# Nanobody mutations against a bacterial DUF7694 domain

A tryptophan on a β-strand is the landmark of this site on a bacterial DUF7694 domain-containing protein. All structures and changes in binding described here came from computation, not experiment.

Target sequence: MKPVYLGEVWPGCKAYRFGECTVLVERHRKIGWHMSISHPNRYPTWDEIRDARYELVPDDVTMAMLLPPRREYVNLHQNCFHLHEIKE

Starting nanobody (VHH): QVQLVESGGGLVQAGGSLRLSCTASGYTFNLLLMAWYRQAPGKERELVAAIYDNGRTGYADSVKGRFTISRDNTKNTVSLQMDSLKPEDTAVYYCNAVRIDYRADRLEHFWGQGTQVTVSS

Co-folded model of the target and the binder:
């Protein structure tokens, strides 16, 4: 599946449409890579998260996922996962 | 489509506090995020703080620990609490909202007119 580039939400943070999901990708100077993936009606699937991660963040970067507080993300209609680079 | 109105700017002494507010009206469904930017004379507009529709926040390094962005979903209002203000925070502050235009496969940005914040030493 090919991401469709949408533009930058702010300088350095790129937005993509990835199937039914919206993905934001940013490389922070201090904290490294950050990716968020969301779907308007449901949580993204594990396949969607994995495919977006490997399409949009280099393979050699180690990423960890921050699990959202379940209720907050559902309440905001943007069911979202955030992945961030971790160092060794 | 989306109109943004800022308020709360003004003149304050260094070390003081201000609270900016931005009220969104119009078609506010499916906003991806809202943000505050600032622009000092002779400088480029810079991101200060952002808040996602799920409540997550991000901050520029220069304001971390001093500024807090928050959202009141019942009033379509995003606020920026600015504490421990410094003269270097002097700028016009702009509210920004971002939405996806699915027909054009691009982002739409909406901007307020700005509110002046002046911090005297």
């Amino acid at each position: 599946m090919k991401p469709v580039y949408l533009g930058e939400v702010w300088p350095g943070c790129k937005a993509y449409r990835f199937g039914e999901c919206t993905v934001l990708v940013e490389r922070h100077r201090k904290i490294g890579w950050h990716m968020s993936i969301s779907h308007p009606n449901r949580y993204p699937t594990w396949d969607e998260i994995r495919d977006a991660r490997y399409e949009l963040v280099p393979d050699d970067v180690t990423m960890a996922m921050l699990l959202p507080p379940r209720r907050e993300y559902v309440n905001l209609h943007q069911n979202c996962f955030h992945l961030h680079e971790i160092k060794e | 489509q989306v109109q943004l109105v800022e308020s709360g700017g003004g003149l304050v002494q260094a070390g003081g506090s201000l609270r900016l507010s931005c009220t969104a009206s119009g078609y506010t469904f499916n906003l991806l995020l809202m943000a505050w930017y600032r622009q000092a004379p002779g400088k480029e507009r810079e991101l200060v703080a952002a808040i996602y529709d799920n409540g997550r926040t991000g901050y520029a390094d220069s304001v971390k620990g001093r500024f807090t962005i928050s959202r009141d979903n019942t009033k379509n209002t995003v606020s920026l609490q600015m504490d421990s203000l410094k003269p270097e925070d002097t700028a016009v502050y702009y509210c920004n909202a971002v939405r996806i235009d699915y027909r054009a496969d691009r982002l739409e940005h909406f901007w307020g007119q700005g509110t002046q914040v002046t911090v005297s030493s």

Numbering runs sequentially along each chain rather than by an antibody scheme. At the start, binder Leu33, Leu47, Ala50 and Tyr52 surrounded that tryptophan, Trp10, while CDR3 lay along the target's strand from Val4 to Val9. Each round mutated the current lead, the best design up to that point.

## Round 1: Leu33Val/Asp53Tyr/Leu107Ile

Leu33Val/Asp53Tyr/Leu107Ile had essentially no effect on predicted binding. In CDR1, valine kept leucine's contacts with target Val9 and Trp10, and CDR2 position 53 had no steady partner before or after. In CDR3, Ile107 lost target Ala15 but retained the backbone hydrogen bond to Leu6. The aliphatic swaps apparently preserved enough of the fit. The starting design remained the lead.

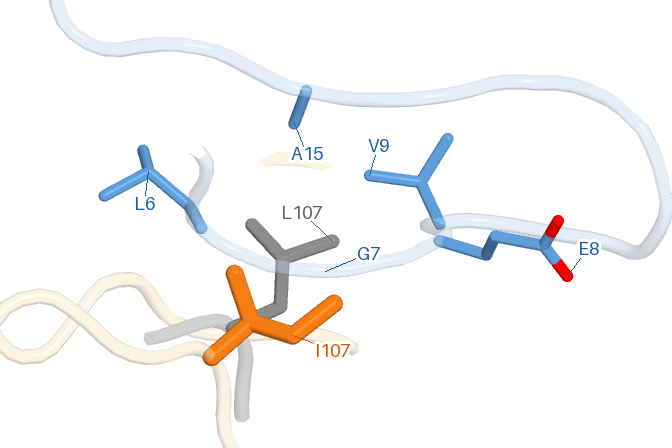
Leu107Ile beside target Leu6 to Val9 and Ala15, with the old side chain gray, the new one orange and target residues blue. Only one of the repeated predictions is pictured each time, with dashes for its possible hydrogen bonds; some don't hold up in repeat predictions, and the text doesn't count them.

## Round 2: Leu32Asn

Carrying Leu32Asn, the binder formed a weaker predicted interaction than the current lead. This CDR1 leucine had only grazed target Val9, Thr22 and Leu24, and the variant could not be placed reliably. A polar amide may suit that largely nonpolar patch poorly. The mutation was dropped.

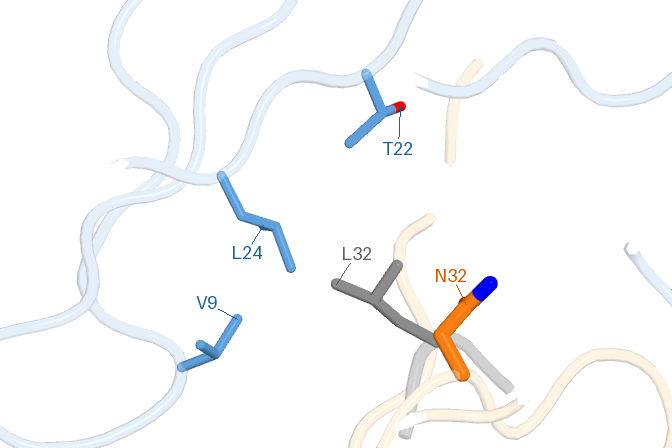
Leu32Asn with target Val9, Thr22 and Leu24.

## Round 3: Arg56Lys

Arg56Lys kept predicted affinity about unchanged. In CDR2, arginine had hydrogen-bonded to target His82. Lysine still touched His82 but bonded to His34 instead, so one long, basic donor seemed able to replace another. The lead kept arginine.

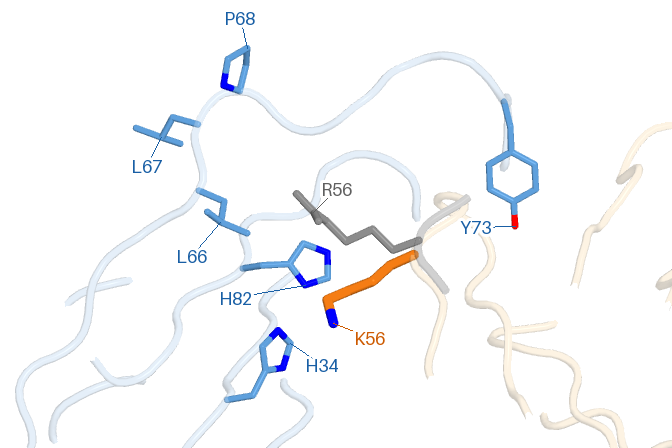
Arg56Lys near target His34, Tyr73 and His82.

## Round 4: Leu33Phe/Ile100Tyr/Leu107Arg

The model suggested that Leu33Phe/Ile100Tyr/Leu107Arg left affinity far lower than before. The original aliphatic residues had covered target Val9 and Trp10, Leu6 and Thr22, and the Leu6 to Val9 stretch, respectively. No dependable pose emerged. Larger rings and a charge could each have disrupted this packing, and all were discarded.

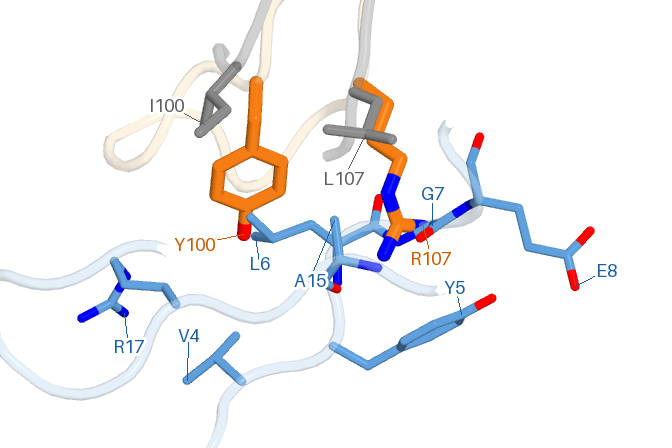
Leu107Arg and Ile100Tyr, laid onto the earlier design's pose, with target Val4 to Glu8, Ala15 and Arg17.

## Round 5: Leu33Tyr/Asp53Ser/Asp105Ala

Leu33Tyr/Asp53Ser/Asp105Ala weakened predicted binding, and the variant's position was uncertain. Alanine removed the charge behind CDR3's salt bridge to target Arg17, while tyrosine added bulk beside Val9 and Trp10. Either could have mattered more than replacing binder Asp53, which had no steady contact. The lead was unchanged.

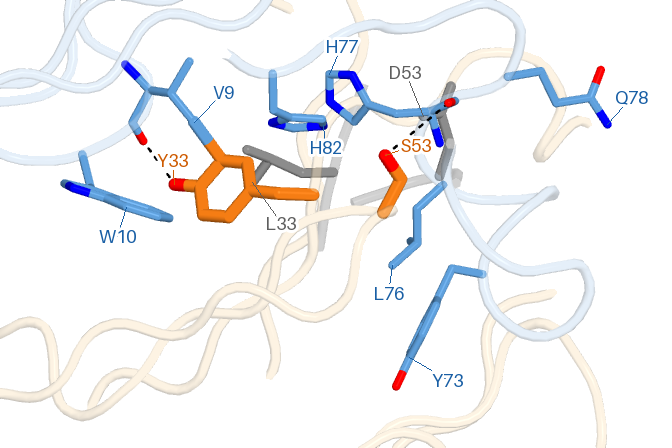
Leu33Tyr and Asp53Ser with target Val9, Trp10, His77 and His82.

## Round 6: Tyr102His/Arg106Ile/Leu107Lys

With Tyr102His/Arg106Ile/Leu107Lys, the modelled interaction was far weaker than the lead's. In CDR3, Tyr102 had rested against target Arg17, Arg106 had brushed Leu6, and Leu107 had covered the strand. The new contacts could not be established. Lysine's charge among nonpolar neighbors was a plausible cause, though it was not tested alone. None was kept.

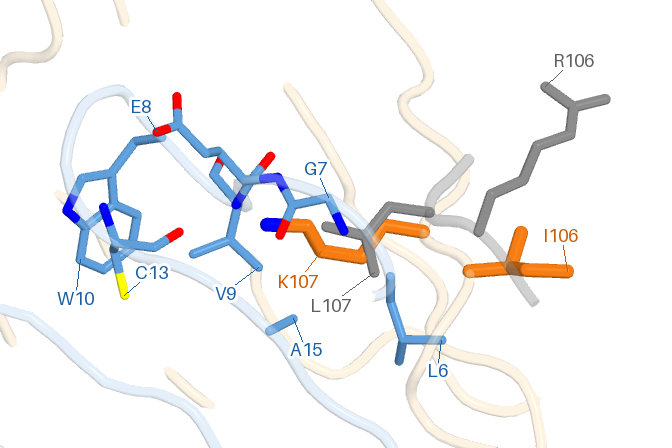
Leu107Lys and Arg106Ile, superimposed on the earlier design's pose, with target Leu6 to Trp10 and Ala15.

## Round 7: Gly55Pro/Ile100Leu/Leu107Tyr

Gly55Pro/Ile100Leu/Leu107Tyr sharply lowered predicted affinity and gave no trustworthy pose. Binder Gly55 had only skimmed target Leu76, but proline could have strained the CDR2 turn. The other mutations reshaped CDR3 where it met target Leu6, Thr22 and Ala15, so the cause stayed ambiguous. The set was rejected.

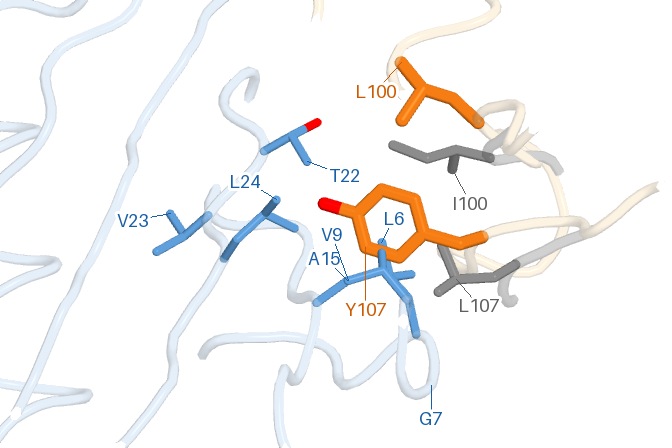
Leu107Tyr and Ile100Leu, laid onto the earlier design's pose, with target Leu6, Val9, Ala15 and Thr22.

## Round 8: Leu32Phe/Leu33Pro/Val98Phe

The model put affinity far higher than before with Leu32Phe/Leu33Pro/Val98Phe. Phe32 settled against target Thr22, which leucine had only grazed. Pro33 kept Trp10 and exchanged Val9 for Leu24. In CDR3, Phe98 covered Val9 and Leu24, where valine had scarcely reached Val9.

The pose shifted: binder Tyr52 gained a hydrogen bond to target Glu26, and Leu107 lost its backbone bond to Leu6. Two rings and a compact proline probably filled the nonpolar face better, although no single mutation could be credited. This variant became the current lead.

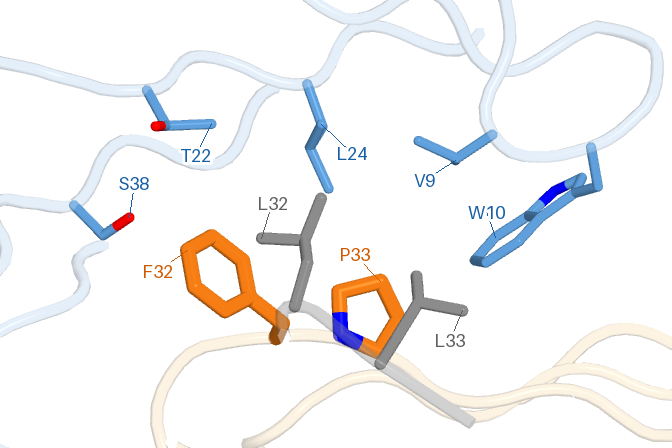
Leu33Pro and Leu32Phe with target Val9, Trp10, Thr22 and Leu24.

## Round 9: Tyr52Ile

Tyr52Ile greatly weakened predicted binding. This CDR2 tyrosine had contacted target Trp10, Glu26, His34 and His82, and the variant had no reliable placement. Isoleucine lacks both the broad ring and the hydroxyl for bonding to Glu26, which likely explained the loss. Tyrosine stayed.

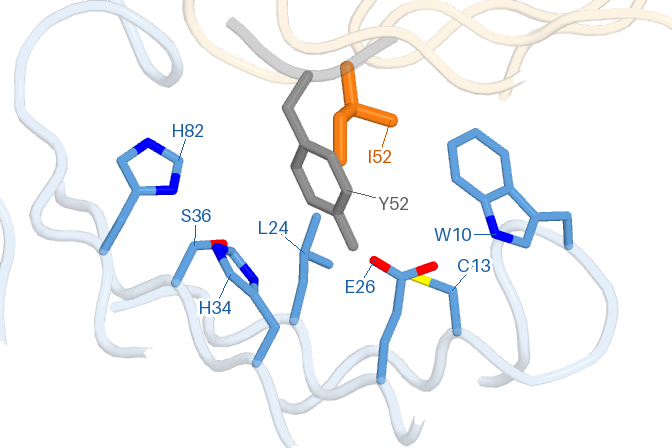
Tyr52Ile with target Trp10, Glu26, His34 and His82.

## Round 10: Pro33Leu/Asp53Asn/Phe98Leu

Carrying Pro33Leu/Asp53Asn/Phe98Leu, the binder was predicted to interact far more weakly than the lead, with no clear pose. The leucines replaced residues fitted against target Val9, Trp10 and Leu24, perhaps undoing that packing. Binder Asp53 also had partners by now, touching target Cys80 and hydrogen-bonding to His82. The lead stood.

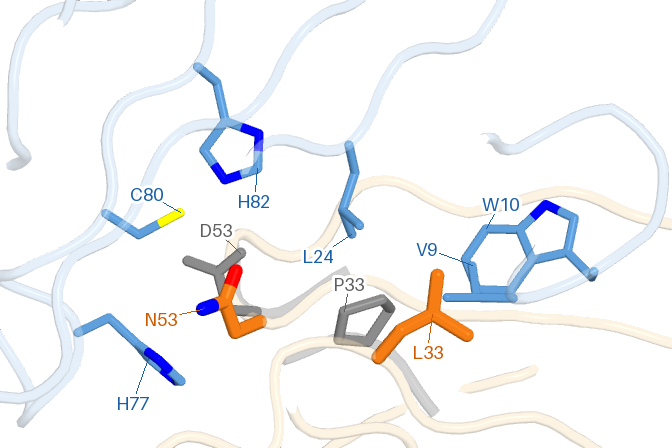
Asp53Asn and Pro33Leu, overlaid on the earlier design's pose, with target Trp10, Leu24, Cys80 and His82.

## Round 11: Tyr52Thr/Asp53Asn/Phe98Leu

Tyr52Thr/Asp53Asn/Phe98Leu steeply reduced computed affinity and left the pose unresolved. Threonine was probably too short to span target Trp10 and Glu26, consistent with round 9. The binder also lost its ring over target Val9 and Leu24 and its charge beside His82, so the effects could not be separated. Nothing was carried forward.

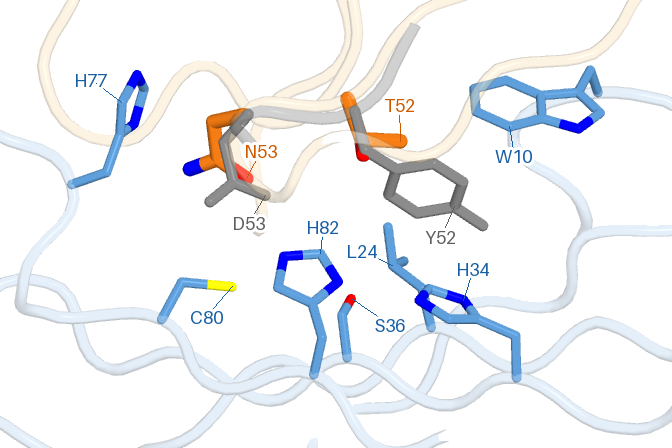
Tyr52Thr and Asp53Asn, laid onto the earlier design's pose, with target Trp10, His34, Cys80 and His82.

## Round 12: Asp53Tyr

The model suggested that Asp53Tyr left affinity much lower. Tyrosine lay against target Gln78, giving up aspartate's Cys80 contact and His82 hydrogen bond. The same mutation had been tolerated within round 1, presumably because position 53 was not yet engaged. Aspartate was retained.

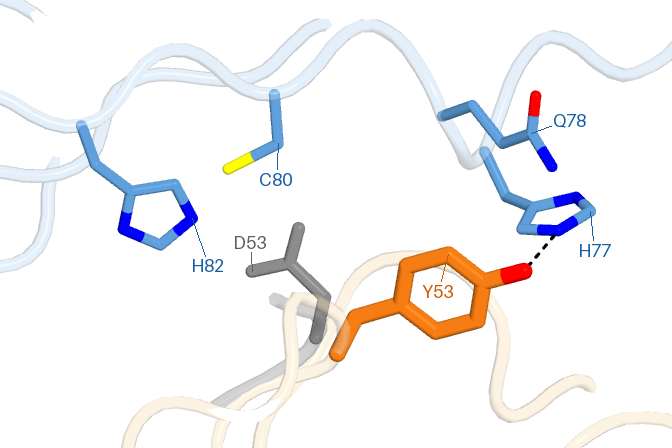
Asp53Tyr with target His77, Gln78, Cys80 and His82.

## Round 13: Glu108Thr

Glu108Thr made no real difference to predicted binding. Neither side chain at this CDR3 position held a steady target contact. Neighboring Leu107 lost touch with target Gly7 and Val9 at no evident cost. The mutation was not adopted.

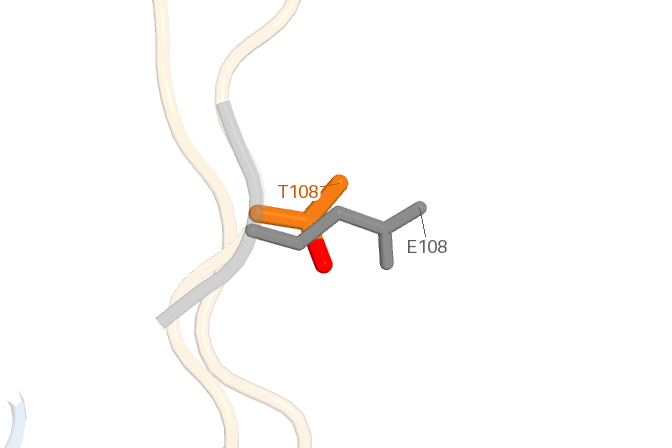
Glu108Thr, with no target residue close enough to be drawn.

## Round 14: Asp53Trp

With Asp53Trp, the predicted interaction fell far below the lead's, and the binder could not be positioned with confidence. Like tyrosine, tryptophan was probably too bulky to take aspartate's place against target Cys80 and His82. It was discarded.

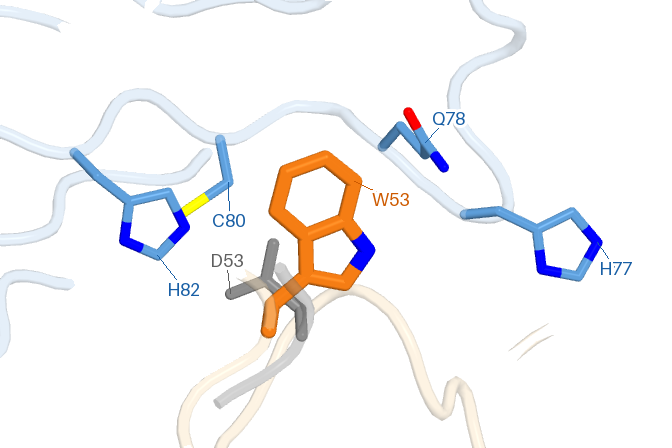
Asp53Trp beside target His77, Gln78, Cys80 and His82.

## Round 15: Asp53Asn

Asp53Asn kept modelled affinity about unchanged. Asparagine preserved the contact with target Cys80 and the hydrogen bond to His82, suggesting that size and hydrogen bonding mattered more than charge. It also pointed to the other mutations as the likely causes in rounds 10 and 11. The lead kept aspartate.

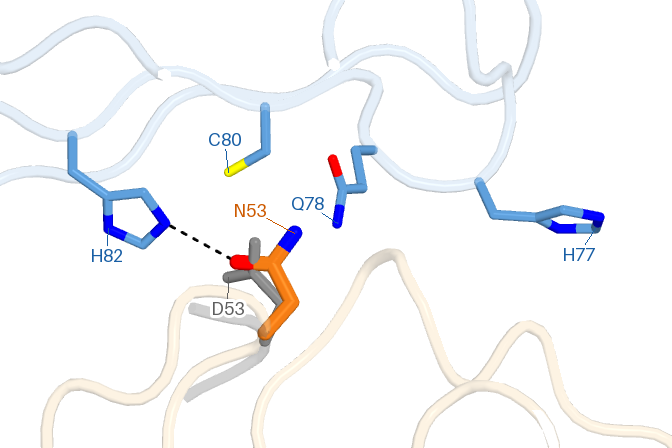
Asp53Asn near target His77, Gln78, Cys80 and His82.

## Round 16: Pro33Val

In the model, Pro33Val left affinity far lower than before, without a credible pose. Proline had sat against target Trp10 and Leu24. Valine had been tolerated here in round 1, so proline's shape or backbone constraint may have mattered specifically alongside Phe32 and Phe98. Proline stayed.

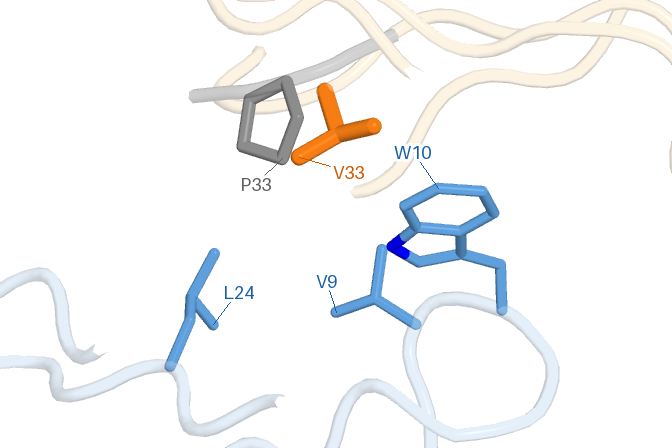
Pro33Val with target Val9, Trp10 and Leu24.

## Round 17: Asn30Leu/Tyr52Arg/Asn54Asp

Asn30Leu/Tyr52Arg/Asn54Asp severely weakened predicted binding, and no reliable arrangement was found. Binder Asn30 in CDR1 had touched target His77, and Asn54 in CDR2 had touched His82. Arginine might in principle pair with target Glu26, but it removed the ring beside Trp10. That fitted the other Tyr52 replacements, although the asparagine mutations may have contributed. The set was dropped.

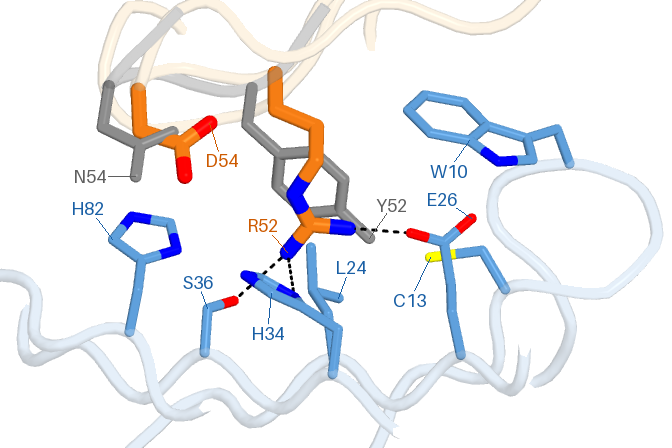
Tyr52Arg and Asn54Asp with target Trp10, Glu26, His34 and His82.

## Round 18: Gly58Asn

Carrying Gly58Asn, the binder formed a stronger predicted interaction than the current lead. This CDR2 glycine had made no steady contact, whereas asparagine hydrogen-bonded to target Glu26 and rested against His28. Elsewhere, binder Leu107 regained its backbone bond to target Leu6, while Tyr102 lost a hydrogen bond to Thr22. Giving Glu26 another donor plausibly drove the gain. This variant became the lead.

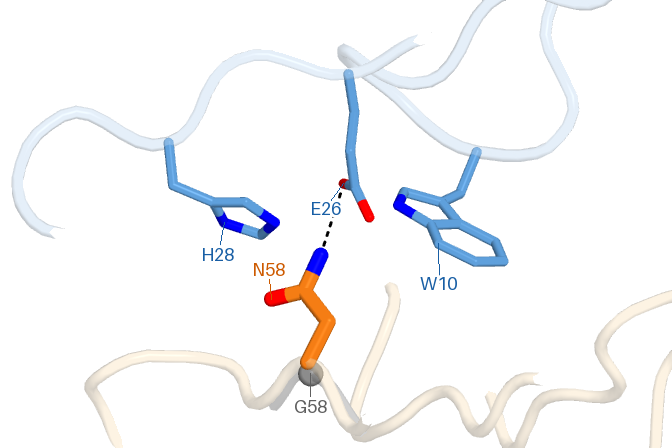
Gly58Asn with target Trp10, Glu26 and His28.

## Round 19: Asp105Thr

Asp105Thr lowered predicted affinity. Aspartate had contacted target Val4 and Leu6 and formed a salt bridge with Arg17, whereas neutral threonine only skimmed Tyr5 and Leu6. A new hydrogen bond from binder Tyr37 to the target's Val9 backbone apparently did not compensate. Aspartate was kept.

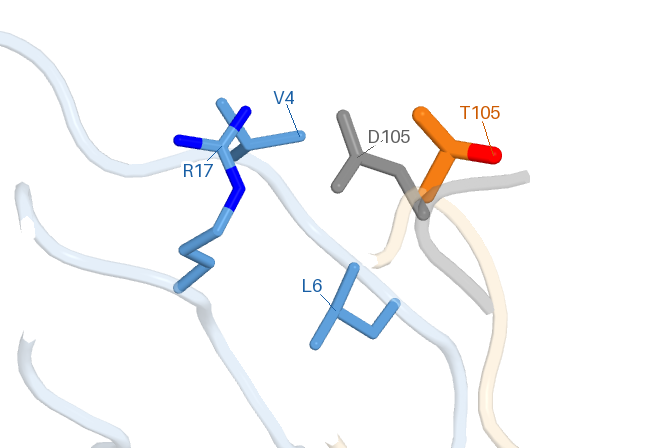
Asp105Thr with target Val4, Leu6 and Arg17.

## The final design

The best design was the round 18 lead, carrying Leu32Phe/Leu33Pro/Gly58Asn/Val98Phe. It was predicted to bind far better than the start, with moderate confidence in the modelled interface.

Final sequence: QVQLVESGGGLVQAGGSLRLSCTASGYTFNLFPMAWYRQAPGKERELVAAIYDNGRTNYADSVKGRFTISRDNTKNTVSLQMDSLKPEDTAVYYCNAFRIDYRADRLEHFWGQGTQVTVSS

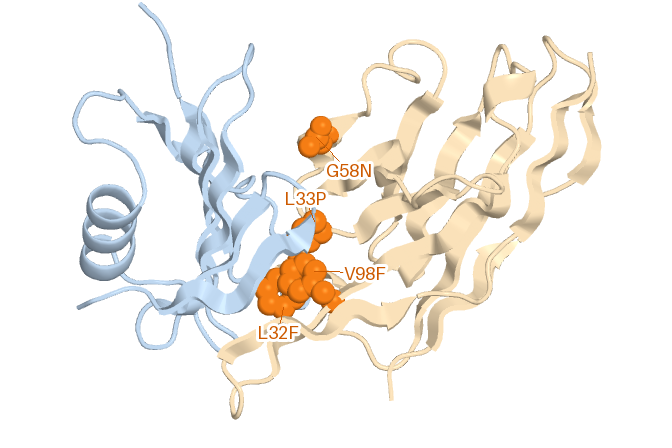
The final complex, with the target pale blue, the binder pale orange and side chains that differ from the start as orange spheres.

## What this target wanted

The predictions favored close nonpolar packing over target Val9, Trp10, Thr22 and Leu24, supplied jointly by binder Phe32, Pro33 and Phe98. Beside that patch, they favored tyrosine at 52 to span target Trp10 and Glu26, asparagine at 58 as another donor to Glu26, and a small polar aspartate or asparagine at 53 for His82.

Along the target's Val4 to Val9 strand, they favored aliphatic residues at binder positions 100 and 107, on evidence from combined mutations only, and an acid at 105 facing target Arg17. Binder positions 56 and 108 tolerated the single replacements tried.

The predictions argued against replacing binder Tyr52 or Asp105 and against a polar residue at 32. Once the pose had shifted, they also disfavored losing Pro33 or placing a large aromatic at 53. Charged or aromatic residues at 107 appeared only in variants predicted to bind far worse.